# Fitting a minibinder to a NIPSNAP domain

Exposed strand edges need hydrogen-bond partners, nonpolar side chains need cover, and charged groups are costly to bury. This site on a NIPSNAP domain-containing protein from Agromyces presented all these demands to a 91-residue minibinder. Every structure and outcome here is a model's prediction, untested by experiment.

Target sequence: MTVQLRRYEVGADRLDAFVVWWREHLVPARRAAGFEIEFACAVPASGEFVWAVSTPGGPDGFARAERVYVDSPERSAAMAALPAPIASGRVDAAITVTAGGPVRAERELRRARKPLLRKI

Starting binder: DDERELSLEEYAEEFKKYLLETYGLSEEELKKYTAYLVESDGKIEIYFRSEDFPFAYLEIPGKTKSELEEALRQFFEELESGKLEGYEPIE

Folding the sequences together gives this model.
Amino acid sequence: MTVQLRRYEVGADRLDAFVVWWREHLVPARRAAGFEIEFACAVPASGEFVWAVSTPGGPDGFARAERVYVDSPERSAAMAALPAPIASGRVDAAITVTAGGPVRAERELRRARKPLLRKI
Amino acid sequence: DDERELSLEEYAEEFKKYLLETYGLSEEELKKYTAYLVESDGKIEIYFRSEDFPFAYLEIPGKTKSELEEALRQFFEELESGKLEGYEPIE
């Protein structure tokens, strides 16, 4: 499994609209190209959005799926529907530790009763 | 040695060892945890989740074993005291 983490500076006042767009447009476009969504989190305190995508197999398979995605009509439609430009972003390779598969976080997440992530 | 800078792979192994040996999870309990480790800007970022808590984000300023262990000690103290804050997961 090859995992890529993405972290966007969206802006605290734009996060809600970004999440709606991401769920309705970007997630289906990624899945159509053969990606799975590992997790996604909005960060209200900093205005950031953090998420990760994966493909089975090694980095060559991931690169091929990325090409399919970038050239896809689904991605083009998603970008046309983007509510506001993303100020900046980071893309990093990630190492997955512990249980052997992606948690289907998007489909199996429960609303947290306590705050979720913390900087140390 | 605890002051040597670890590779991201070595950091991931030390993180797993801490959960098993220091925090005291069984191998079965460990299966409920998922962590994503990223090196960015000379820091280690850990996106960590379980059925027992929502997503946790740890930003560790350096790449040594001692820095990892101190960050995890503080994280678990806050988790157990109910003071943990972090990112809201997306349903």

Each design mutated the incumbent, the best binder so far, initially the starting one.

## 1. Tyr36Arg and Glu45Gln

In the binder's first strand, Tyr36 contacted target Val3, Glu38 and Phe39; in its second, Glu45 formed salt bridges with target Arg7 and Arg90. Our model suggested that these mutations severely hindered recognition, so they were dropped. No reliable pose emerged, and losing either the ring or the acid could have been responsible.

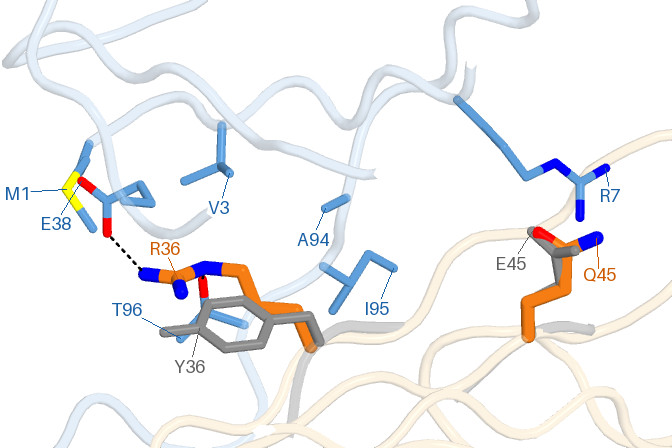
Tyr36Arg and Glu45Gln near target Val3, Arg7 and Glu38, with old side chains gray, new ones orange and target residues blue. Here and below, any dashes link polar atoms that lie close in one sampled model; the text goes by what most predictions agree on, which may be fewer bonds.

## 2. Tyr57Gln and Gly86Glu

Third-strand Tyr57 hydrogen-bonded to target Arg7, while loop residue Gly86 paired with target Leu117's backbone. The pair was predicted to be binding-neutral and was set aside. Neither replacement held a contact, but the binder shifted, and new packing against target Leu116 and Pro44 perhaps compensated.

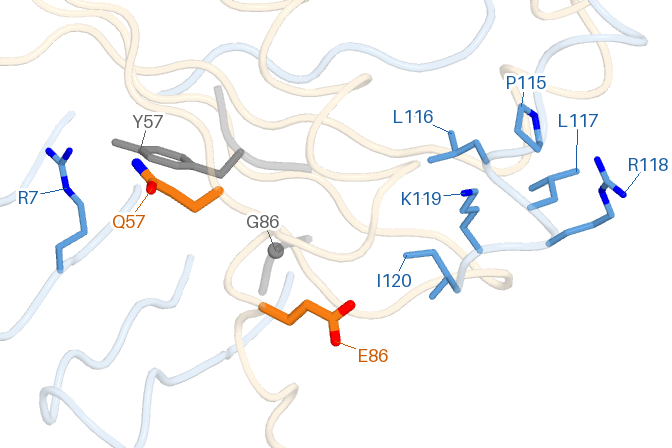
Tyr57Gln and Gly86Glu near target Arg7 and Leu117.

## 3. Phe55Pro and Glu88Ala

In the binder's loops, Phe55 covered target Phe39 and Cys41, and Glu88 paired with target Ala42's backbone. The mutations loosened the modelled hold and were discarded. Ala88 kept the backbone bond, but Pro55 reached only Cys41, suggesting a cost in nonpolar cover.

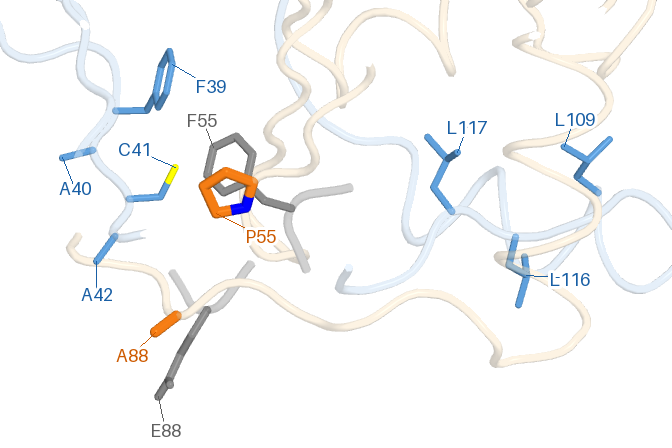
Phe55Pro and Glu88Ala near target Phe39, Cys41 and Ala42.

## 4. Leu58Arg

Leu58, in the third strand, had no lasting target contact. Our model suggested that arginine enhanced recognition, making this the incumbent. Arg58 made no lasting contact either, so the benefit was probably indirect. The binder shifted: its Tyr87 packed against target Arg7, while its Glu45 and Tyr57 lost their bonds to that residue.

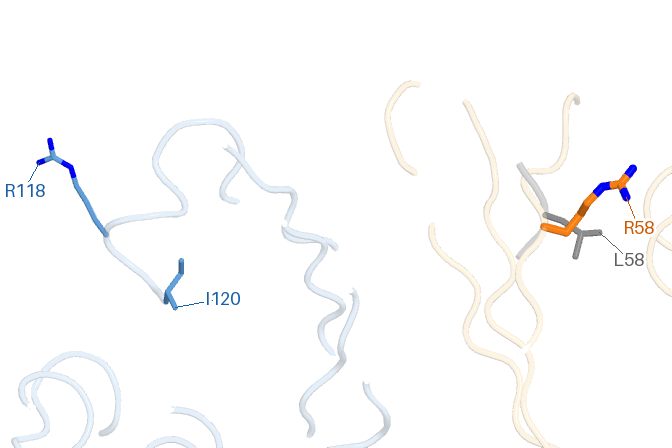
Leu58Arg near target Arg118 and Ile120.

## 5. Glu45Lys

Binder Glu45 still formed a salt bridge with target Arg90. Reversing its charge was a predicted loss for binding and was rejected. Lys45 found no partner, and although binder Asp41 took over the bridge, the arginine-bearing surface apparently preferred an acid at 45.

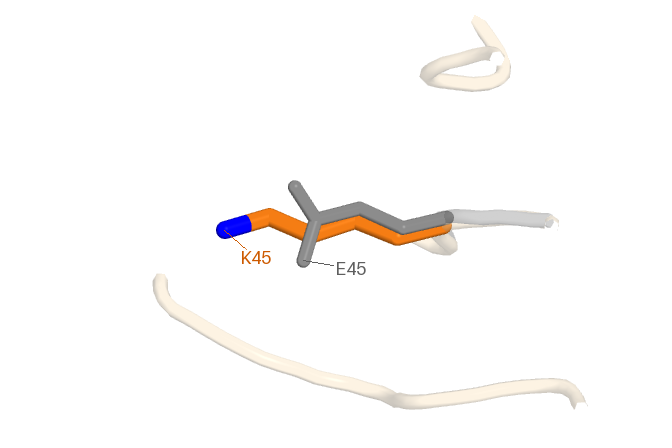
Glu45Lys, with the old binder overlaid on the new pose.

## 6. Glu9Ser and Tyr36Gln

First-helix Glu9 leaned on target Ile95, and Tyr36 contacted target Val3, Glu38, Phe39 and Thr96. The computed hold stayed about as it was, as did the incumbent. Ser9 only grazed Ile95, while Gln36 retained Phe39 and hydrogen-bonded to Thr96. A loss and a gain may have cancelled.

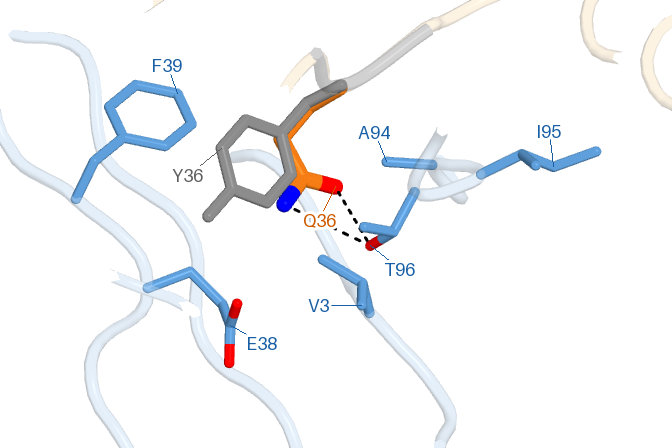
Tyr36Gln near target Glu38, Phe39 and Thr96.

## 7. Tyr57Gln

Binder Tyr57 now only brushed target Arg7. Our model suggested that glutamine hindered recognition, and it was dropped. Gln57 also brushed Arg7, but binder Tyr87 lost its hydrogen bond there. The ring may have supported its neighbours, a role perhaps masked in design 2 by a different background and accompanying mutation.

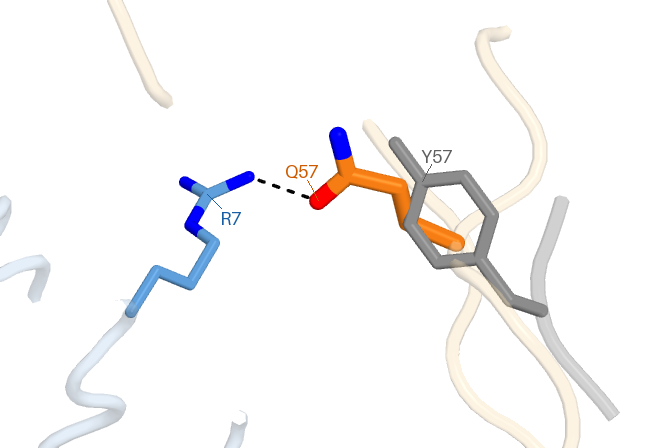
Tyr57Gln beside target Arg7.

## 8. Ser40His and Phe55Asn

First-strand Ser40 hydrogen-bonded to target Arg90, and Phe55 lay against target Phe39 and Cys41. The pair was computed to be binding-neutral and was not kept. His40 bonded to both Arg90 and target Asp92, possibly offsetting Asn55, which merely skimmed Cys41.

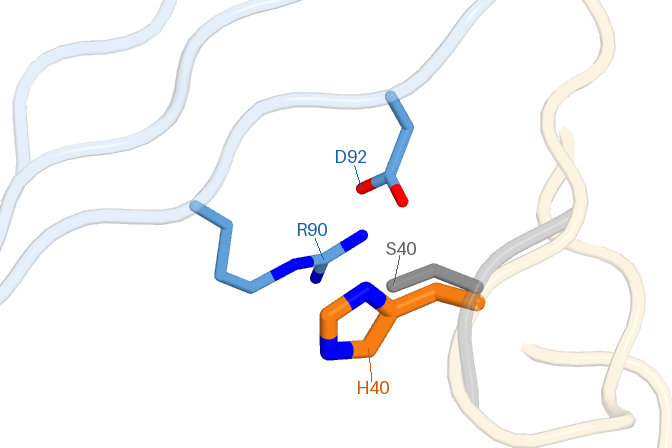
Ser40His beside target Arg90 and Asp92.

## 9. Thr34Lys and Glu91Gln

First-strand Thr34 grazed target Thr96 and Val97, and terminal Glu91 grazed target Arg23. The mutations tightened the predicted hold, and both were carried forward. Lys34 had no stable contact, Gln91 bonded to Arg23 through its backbone, and binder Ala35 packed against Val97. Better seating may have helped, but neither mutation was isolated.

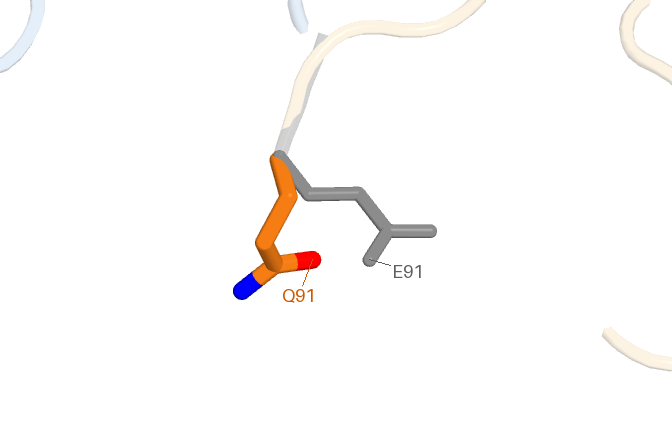
Glu91Gln, with the old binder overlaid on the new pose.

## 10. Tyr23Val and Tyr36Gln

First-helix Tyr23 rested on target Leu117, while Tyr36 contacted target Val3, Glu38, Phe39 and Thr96. Our model suggested that the pair enhanced recognition, and it became the incumbent. Val23 lost target contact, while Gln36 packed against target Ala94 and hydrogen-bonded to Thr96. Glutamine plausibly suited this strand edge, though design 6 had included it without net gain.

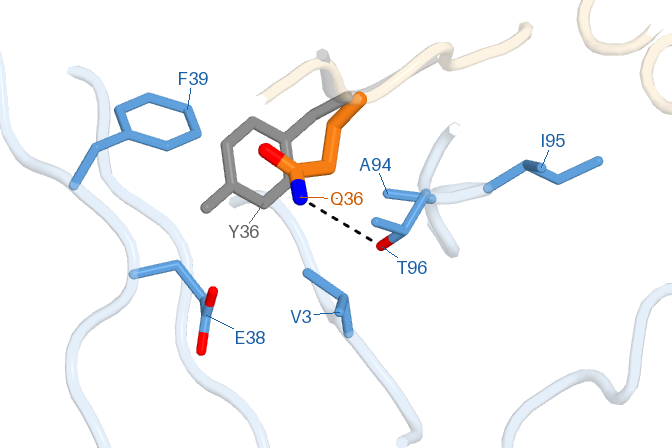
Tyr36Gln near target Ala94 and Thr96.

## 11. Gln36Tyr and Gly86Glu

Binder Gln36 engaged target Ala94 and Thr96, while Gly86 lightly touched target Ala42, Val43 and Pro44. The pair was a large predicted loss for binding and was rejected. Tyr36 recovered its old contacts and Glu86 added none, but binder Lys16 and Leu30 left target Val97 and Ala99, respectively. Either mutation might have unseated the helices.

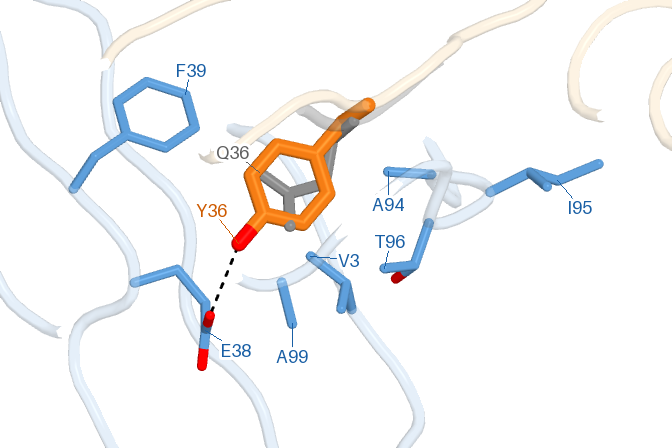
Gln36Tyr near target Glu38, Phe39 and Thr96.

## 12. Ala35Tyr and Ser40Arg

Binder Ala35 paired with target Val97's backbone, and Ser40 now bonded to target Arg90 and Asp92. The mutations left the modelled hold much looser and were discarded. Tyr35 kept its backbone bond, but Arg40 put positive charge beside Arg90, and binder Glu45 approached Asp92. Repulsion was a likely cause, although tyrosine's bulk could have contributed.

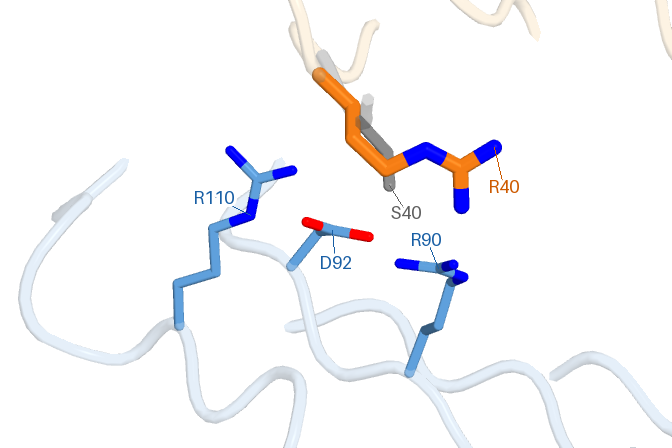
Ser40Arg near target Arg90 and Asp92.

## 13. Pro89Asp

Pro89, in the binder's tail, made only glancing contact with target Ala40 and Cys41. Our model suggested that aspartate greatly hindered recognition, so proline stayed. Local contacts were similar, yet the binder's Lys16 and Leu30 again lost their packing. Proline may have stiffened the tail between its backbone bonds to the target.

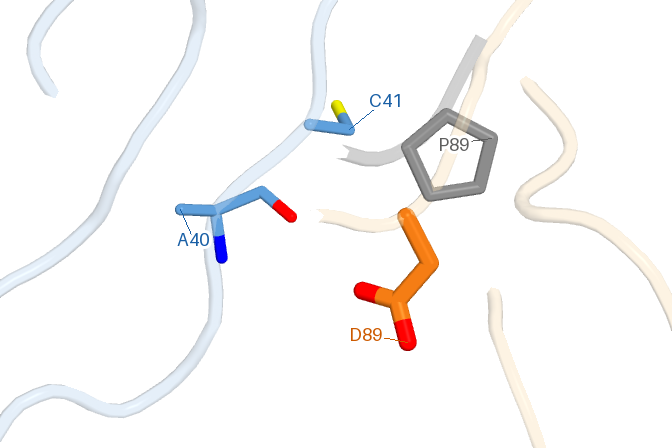
Pro89Asp beside target Ala40 and Cys41.

## 14. Phe55Asn and Gly86Glu

Binder Phe55 covered target Phe39 and Cys41, and Gly86 skimmed target residues 42–44. The pair was a large computed loss for binding and was dropped. Asn55 retained both contacts, Glu86 held none, and the shifted binder lost Glu45's bridge to target Arg90. Both mutations had appeared in neutral designs, so context probably mattered.

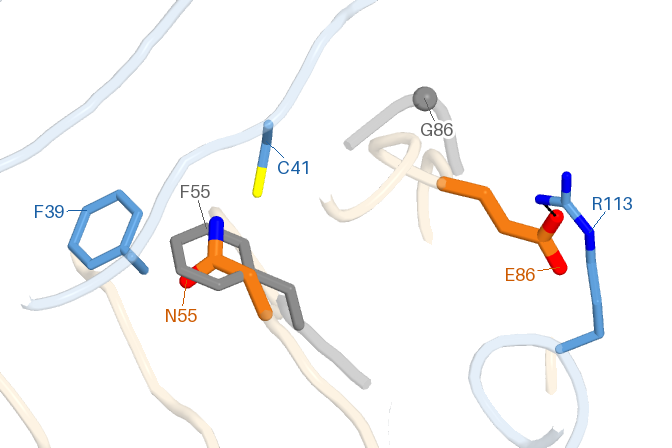
Phe55Asn and Gly86Glu, with target Phe39, Cys41 and Arg113.

## 15. Ile90Val and Gln91Glu

Binder Ile90 nestled among target Val19, Trp22 and residues 40–42, while Gln91 brushed target Arg23. The predicted hold was essentially unchanged, and the incumbent remained. Val90 kept much of the packing and the backbone bond to Ala40, while Glu91 formed a salt bridge with target Arg31. The pocket seemed to tolerate a smaller branched residue.

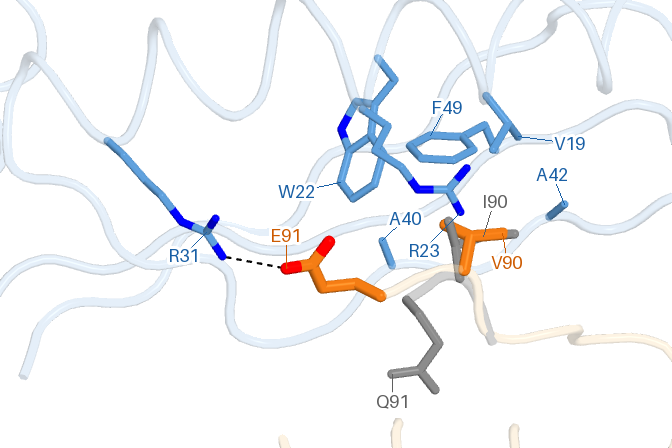
Ile90Val and Gln91Glu near target Val19, Trp22 and Arg31.

## 16. Glu13Asn

First-helix Glu13 had no persistent target contact. Our model suggested that asparagine did not appreciably affect recognition, and it was not adopted. Asn13 also lacked a partner, consistent with a peripheral position.

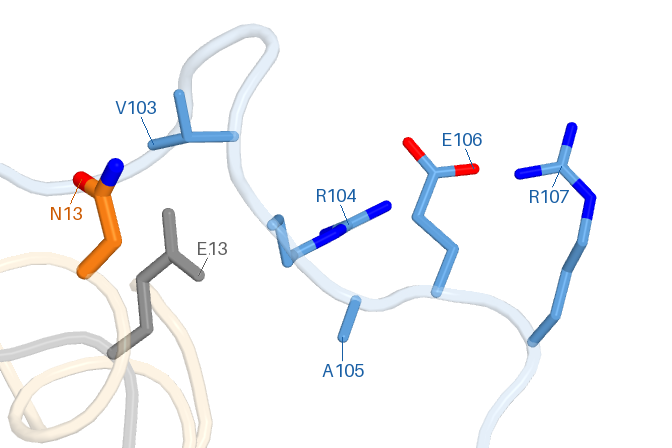
Glu13Asn near target Arg104 and Arg107.

## 17. Ala12His and Lys31Phe

First-helix Ala12 grazed target Ile95 and Val97, and second-helix Lys31 lay against target Ala99. The pair was a severe predicted loss for binding and was rejected. The model found no dependable pose; either ring might have crowded the helices against the target.

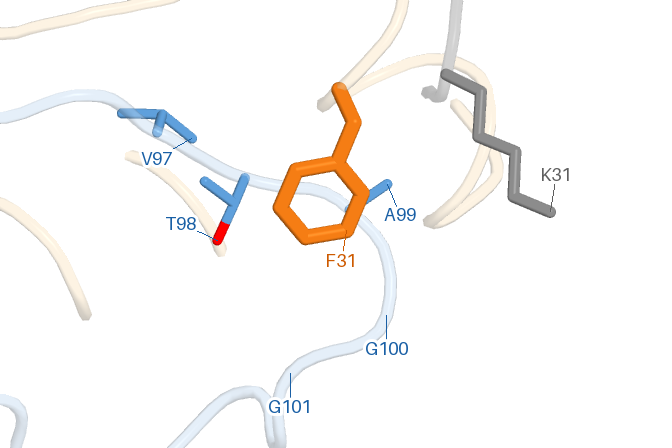
Lys31Phe, overlaid on the earlier pose, near target Ala99 and Gly100.

## 18. Leu37Phe and Glu88Phe

Binder Leu37 and Glu88 paired with the backbones of target Ile95 and Ala42, respectively, and Glu88 also touched target Pro44. The mutations left the computed hold far looser and were discarded. Both backbone bonds survived, but Phe37 packed against target Val97, which binder Phe15 lost, and binder Tyr87 left target Cys41. The new rings may have displaced useful neighbours.

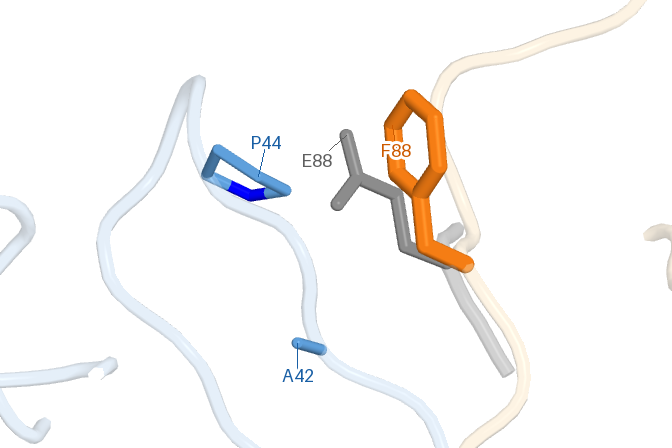
Glu88Phe beside target Ala42 and Pro44.

## What this target wants

The best binder was design 10, carrying Tyr23Val, Thr34Lys, Tyr36Gln, Leu58Arg and Glu91Gln. It was predicted to bind far better than the start, with a confidently modelled interface.

Its sequence: DDERELSLEEYAEEFKKYLLETVGLSEEELKKYKAQLVESDGKIEIYFRSEDFPFAYREIPGKTKSELEEALRQFFEELESGKLEGYEPIQ

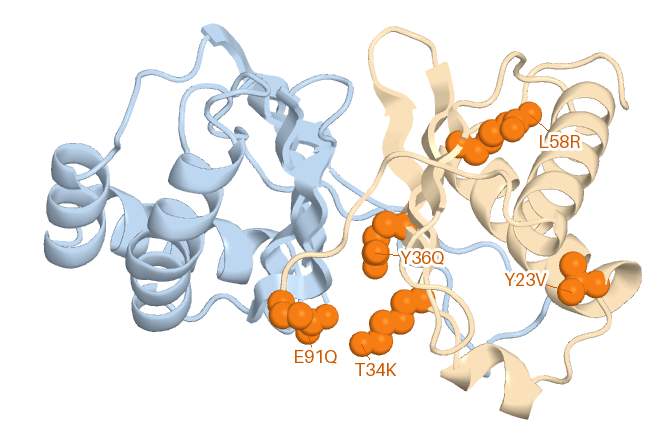
The final complex, with the target pale blue, the binder pale orange and mutated side chains as orange spheres.

The predictions favored backbone pairing along two edges: binder Ala35 and Leu37 with target Val97 and Ile95, and binder Glu88 and Ile90 with target Ala42 and Ala40. Between them, binder Val38, Tyr47, Phe55 and Tyr87 covered the sheet, with both tyrosines bonding to target Arg7. Binder Leu8 and Phe15 covered target Ile95 and Val97.

On the binder, the predictions favored an acid at 45, a neutral hydrogen-bonding residue at 40, a branched nonpolar one at 90, and glutamine at 36 alongside Val23. Arg58, Tyr57 and Pro89 mattered despite little direct contact.

They argued against positive charge near target Arg90 and against replacing the tail's proline with aspartate. With less certainty, because the mutations came in pairs, they also disfavored rings at binder positions 12, 31, 35, 37 and 88, glutamate at 86, and giving up Phe55.